The target is a DUF424 domain-containing protein from Methanocella.

Target sequence: MMCVYLKVYNVGEEVLVAVCDEGLLGKEFSEGEVHLKVSMAFYGDESADYDEVVSALQDATIANLVGEQSVACAVENGFADASDVIYIEGVPHVQMVCM

Starting antibody Fv, numbered sequentially along each chain: VH: QVQLVQSGAEVKKPGASVKVSCKASGYEFILSKFEWVRQAPRQGLEWMGEINVGFEFWRLNQKFKDRVTMTRDTSTSTVYMELSSLRSEDTAVYYCARSDLTSGDAYWGQGTLVTVSS VL: DIVMTQTPLSLSVTPGQPASISCRSSQSLERKRGTSYLYWYLHKPGQPPQLLIYEGTNLESGVPDRFSGSGSGTDFTLKISRVEAEDVGVYYCMQRGLLRYTFGGGTKVEIK

All structures and binding outcomes here are computed predictions, not assay measurements.

Step 1 makes the edit VH W58→P in CDR-H2. The tryptophan rests against target H35, and their backbones share a hydrogen bond. Once this edit is made, the predicted interaction is severely undermined, and the starting Fv remains the working design. No reliable bound arrangement emerges. Proline lacks an amide hydrogen and restricts the backbone, so it probably disrupts pairing with the target strand.

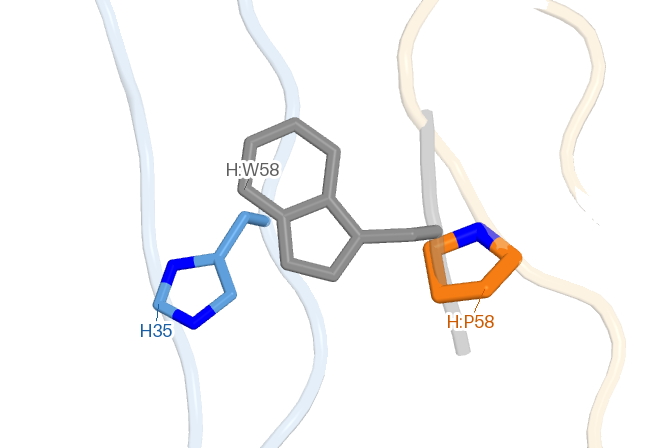
VH W58→P beside target H35, with the old side chain gray, the new one orange and the target blue. The close-ups each come from a single predicted structure, whose polar contacts are dashed; some don't hold up in repeat predictions, and the text doesn't count them.

Step 2 combines VH W58→I, at the same contact with target H35, and VL L99→T, at a CDR-L3 position with no lasting contact. The variant is predicted to enhance affinity and becomes the working design. Isoleucine keeps both the backbone bond and the packing, while VL T99 stays unengaged. A β-branched residue may suit this strand pairing, though neither edit is tested alone.

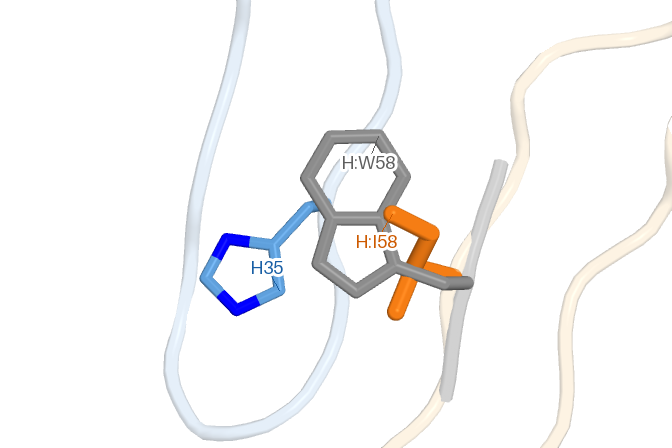
VH W58→I beside target H35.

Step 3 makes VH F55→P in CDR-H2 and VH T102→R in CDR-H3. The phenylalanine lies against target L36, F42, N64 and H93; the threonine only grazes target E14, V97 and M99. With both edits in place, the target is engaged far better in the model, and both are carried forward.

VH P55 retains contact with target F42 and N64. VH R102 forms a salt bridge with target E14, leans on V97 and hydrogen-bonds to the C98 backbone, while VH E56 loses its hydrogen bond to target S39. Proline may stiffen its loop, and arginine reaches farther than threonine, but their contributions cannot be separated.

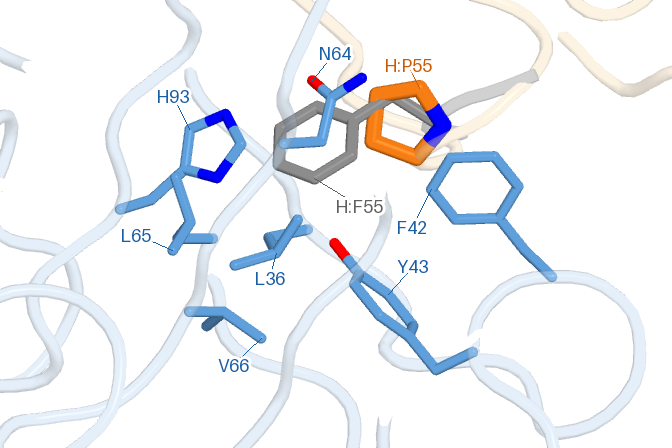
VH F55→P among target L36, F42, N64 and H93.

Step 4 pairs VH I30→L in CDR-H1 with VH P55→W. The isoleucine contacts target Y9 and F42, and the proline target F42 and N64. Compared with the working design, this pair is predicted to reduce affinity sharply, and it is dropped. VH L30 loses hold of the target, while VH W55 touches target F42, N64 and Q95. Lost packing, lost proline rigidity or both could be responsible.

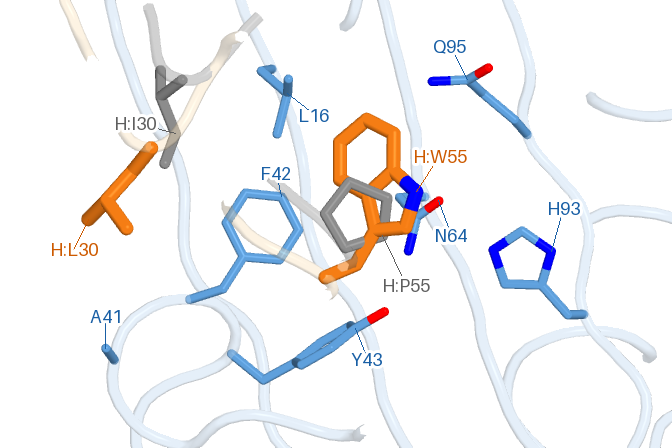
VH P55→W and VH I30→L near target L16, F42, N64 and Q95.

Step 5 makes VH F57→L in CDR-H2, where the ring meets target V34, L36, I88 and H93. Here is what the edit does to this binder: it raises predicted affinity, and so joins the working design. Leucine settles against target L36 and I86. This edit stands alone, so the gain is its own; a smaller aliphatic side chain may fit this hydrophobic patch more comfortably.

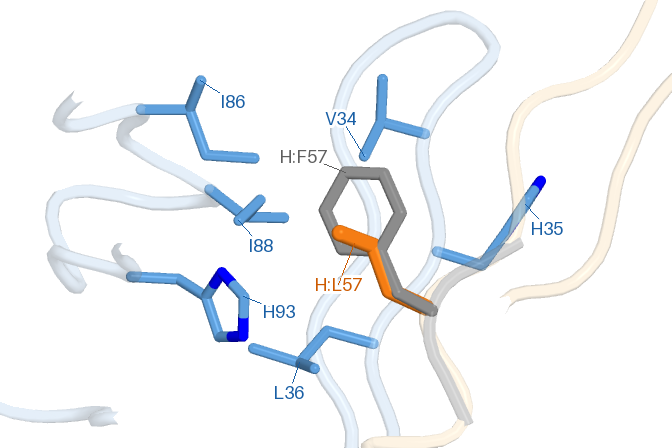
VH F57→L among target V34, L36, I86, I88 and H93.

Step 6 makes VH E56→Y and VH L57→Y. The glutamate lies along target K37, bonded backbone to backbone, and the leucine touches target L36 and I86. As far as predicted binding goes, the pair is detrimental and is set aside. VH Y56 keeps the K37 contacts, VH Y57 reaches target V34, L36, I86 and H93, and VH N52 gains a hydrogen bond to target Q95. These added contacts do not explain the decline. A poorer fit for rings at VH 57 would agree with step 5, but VH Y56 may contribute.

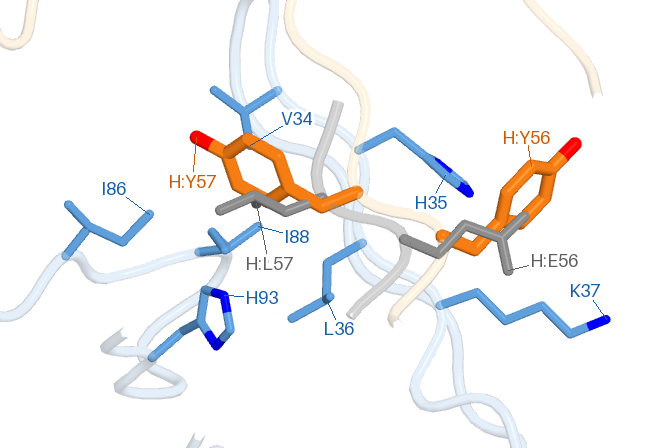
VH L57→Y and VH E56→Y near target V34, L36, K37, I86 and H93.

Step 7 makes VH P55→D and VH R102→T. The proline sits against target F42 and N64, and the arginine engages target V97 and the C98 backbone. Once these edits are made, the modelled interaction is weakened, so neither is kept.

VH D55 touches target F42 and Y43 and hydrogen-bonds to H93, while VH T102 merely brushes target V97. VL L98 picks up target I86, but the backbone bond between VH E56 and target K37 disappears. Disturbed strand pairing and the loss of arginine's reach are both plausible causes.

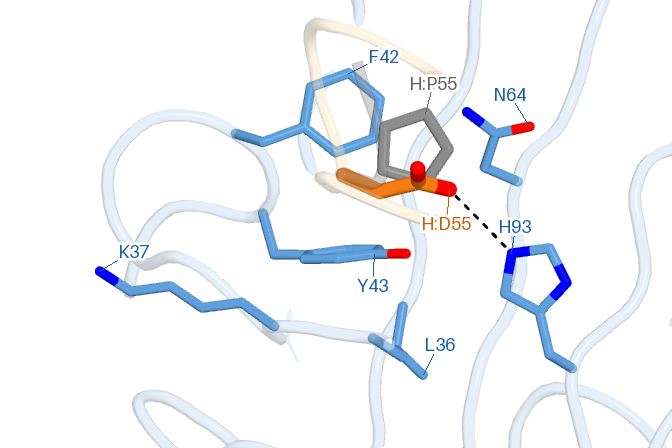
VH P55→D near target K37, F42, Y43, N64 and H93.

Step 8 makes VL R31→N in CDR-L1, where the arginine has no persistent contact. The change is predicted to be roughly affinity-neutral and is not adopted. Asparagine is likewise unengaged. A salt bridge appears between VL K32 and target D84, without evident benefit.

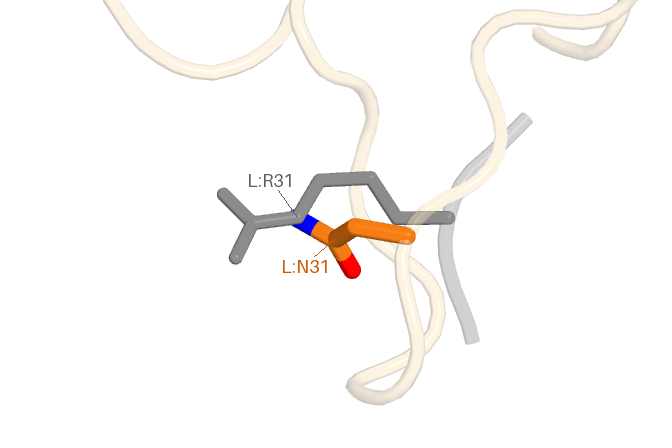
VL R31→N, with no target residue close enough to draw.

Step 9 makes VL R33→H, replacing another CDR-L1 arginine without a regular partner on the target. With histidine in place, the target is expected to be engaged about as well as before, and the working design stands. Histidine finds no partner either, suggesting that charge here matters little.

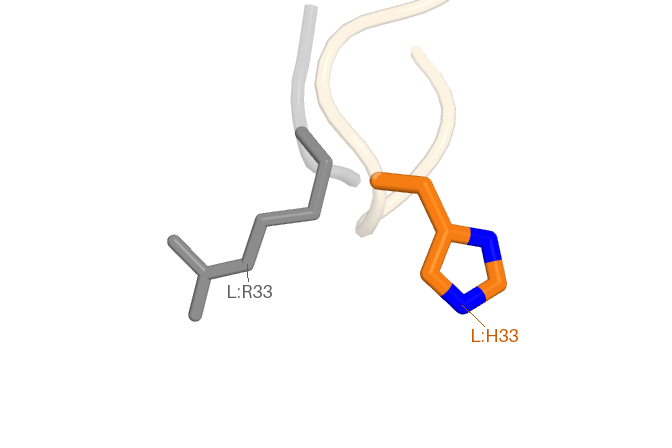
VL R33→H, with no target residue in drawing range.

Step 10 makes VL K32→S. This lysine forms a salt bridge with target D81 in the starting complex but has no stable contact in the working design. The edit is predicted to roughly preserve affinity and is not carried forward. Serine makes no lasting contact, and the lysine's occasional salt bridges appear dispensable.

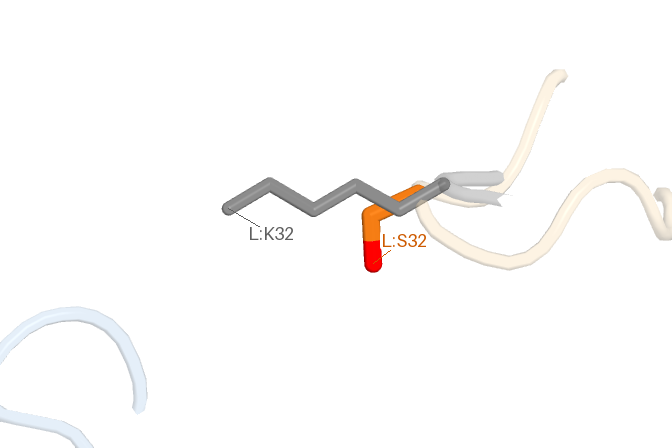
VL K32→S, with no target residue near enough to show.

Step 11 combines VH E28→G in CDR-H1 with VL R33→H. The glutamate rests on target V11, while the arginine is unengaged. The pair leaves computed affinity about unchanged, and the working design stays. Glycine only skims V11, and histidine gains no contact, so this packing probably contributes little.

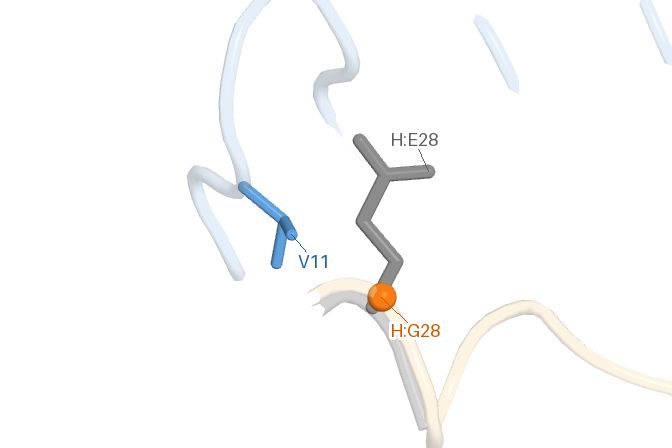
VH E28→G beside target V11.

Step 12 pairs VL R33→H with VL L59→R in CDR-L2. Neither original residue consistently touches the target. For predicted binding, the pair is essentially neutral and is not retained. The replacements also stay off the interface, which likely explains the indifference.

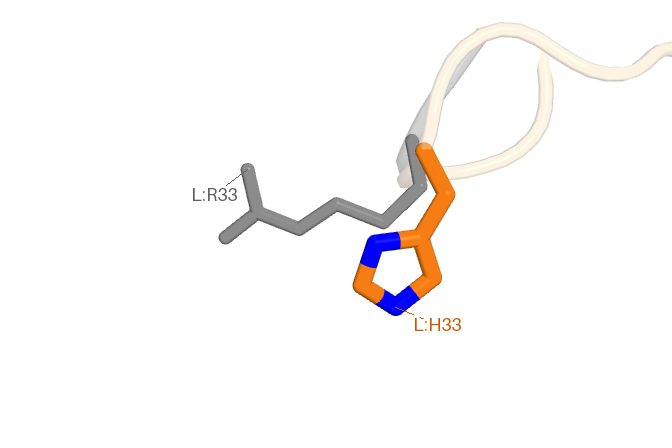
VL R33→H, with no target residue close enough to appear.

Step 13 makes VH P55→W and VH E56→Y. The proline contacts target F42 and N64, and the glutamate pairs with target K37. Once both edits are made, the predicted interaction is greatly undermined, and they are discarded. VH W55 lies against target N64, H93, V94 and Q95, without F42, while VH Y56 keeps the K37 contacts. Both variants containing VH W55 fare very poorly, which casts suspicion on tryptophan, although it is never tested alone.

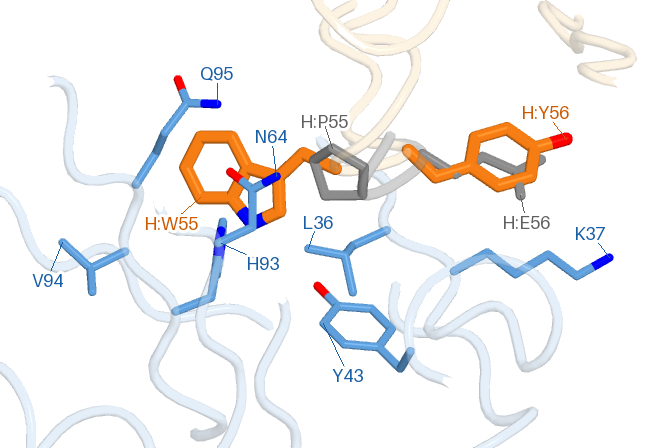
VH P55→W and VH E56→Y near target K37, N64, H93, V94 and Q95.

Step 14 makes VH E56→N, at the residue that both lies against target K37 and bonds to its backbone. In the modelled complex this is a nearly affinity-neutral change, and glutamate stays. Asparagine gives up the packing but keeps the hydrogen bond, suggesting that the backbone matters more here than the side chain.

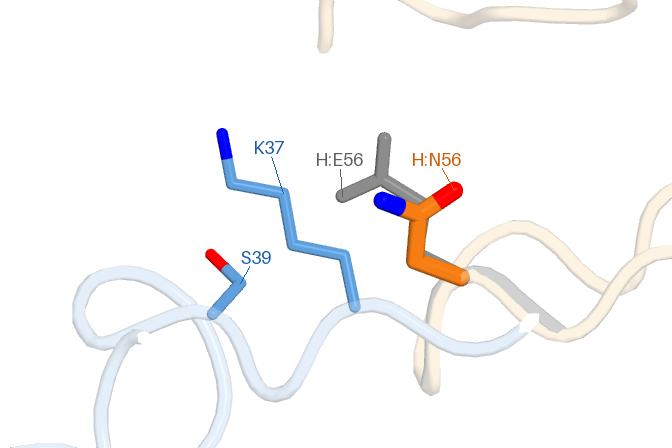
VH E56→N beside target K37 and S39.

Step 15 makes VH P55→N, at the contact with target F42 and N64. With asparagine in place, the target is predicted to be engaged less well, so proline stays. VH N55 keeps those contacts and adds hydrogen bonds to target N64 and H93, yet VH E56 loses its backbone bond to target K37, as in step 7. Proline may hold the loop in a shape suited to strand pairing, which new polar contacts do not make up for.

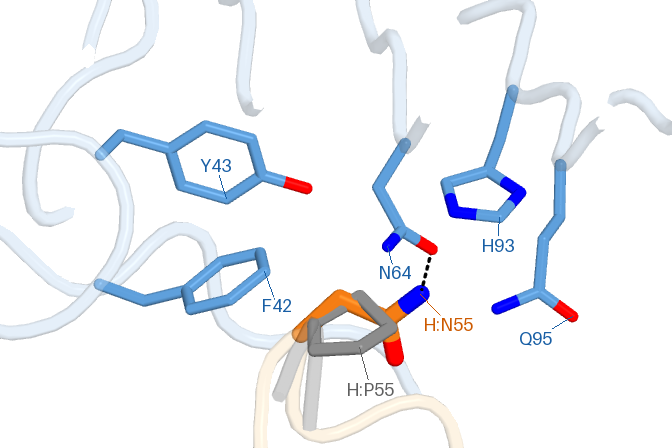
VH P55→N near target F42, N64 and H93.

The best design overall carries VH F55→P, F57→L, W58→I and T102→R, together with VL L99→T, and is predicted to bind far better than the start, with a confidently modelled interface.

Final sequence: VH: QVQLVQSGAEVKKPGASVKVSCKASGYEFILSKFEWVRQAPRQGLEWMGEINVGPELIRLNQKFKDRVTMTRDTSTSTVYMELSSLRSEDTAVYYCARSDLRSGDAYWGQGTLVTVSS VL: DIVMTQTPLSLSVTPGQPASISCRSSQSLERKRGTSYLYWYLHKPGQPPQLLIYEGTNLESGVPDRFSGSGSGTDFTLKISRVEAEDVGVYYCMQRGLTRYTFGGGTKVEIK

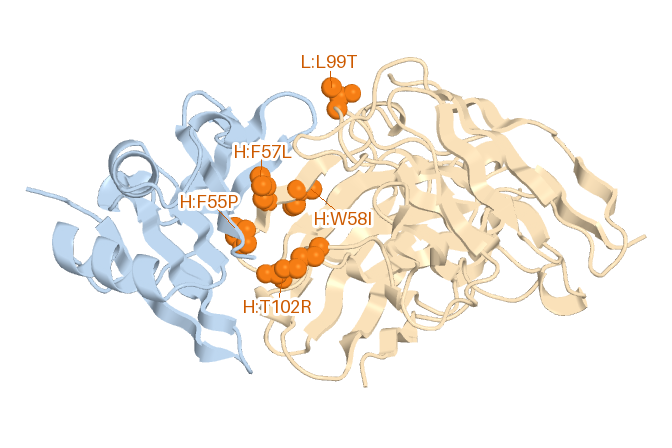
The final complex, with the target pale blue, the binder pale orange and side chains that differ from the start as orange spheres.

Against this target, the predictions favor a binder that pairs backbone to backbone, with VH 56, 58 and 60 meeting target K37, H35 and E33. Along that stretch they favor proline at VH 55 against target F42 and N64, leucine at VH 57 against target L36 and I86, and isoleucine at VH 58 over target H35. VH 56 accepts glutamate or asparagine. Single edits support the choices at VH 55 and 57, whereas isoleucine at VH 58 rests on a paired edit.

On the flanks, the favored design places hydrophobic VH I30 against target Y9 and F42, VH L31 against target V11, E14 and L16, and VH L101 against target I62 and V97, though these leucines are never varied. Paired edits point to a long arginine at VH 102, reaching target V97 and the C98 backbone; its salt bridge to E14 does not persist.

The predictions disfavor proline at VH 58 and asparagine at VH 55, and probably also aspartate or bulky aromatics at VH 55 and rings at VH 57. The edits tried in CDR-L1, CDR-L2 and at VH 28 make little difference. Preserving backbone pairing and a compact fit appears to count for more than adding contacts.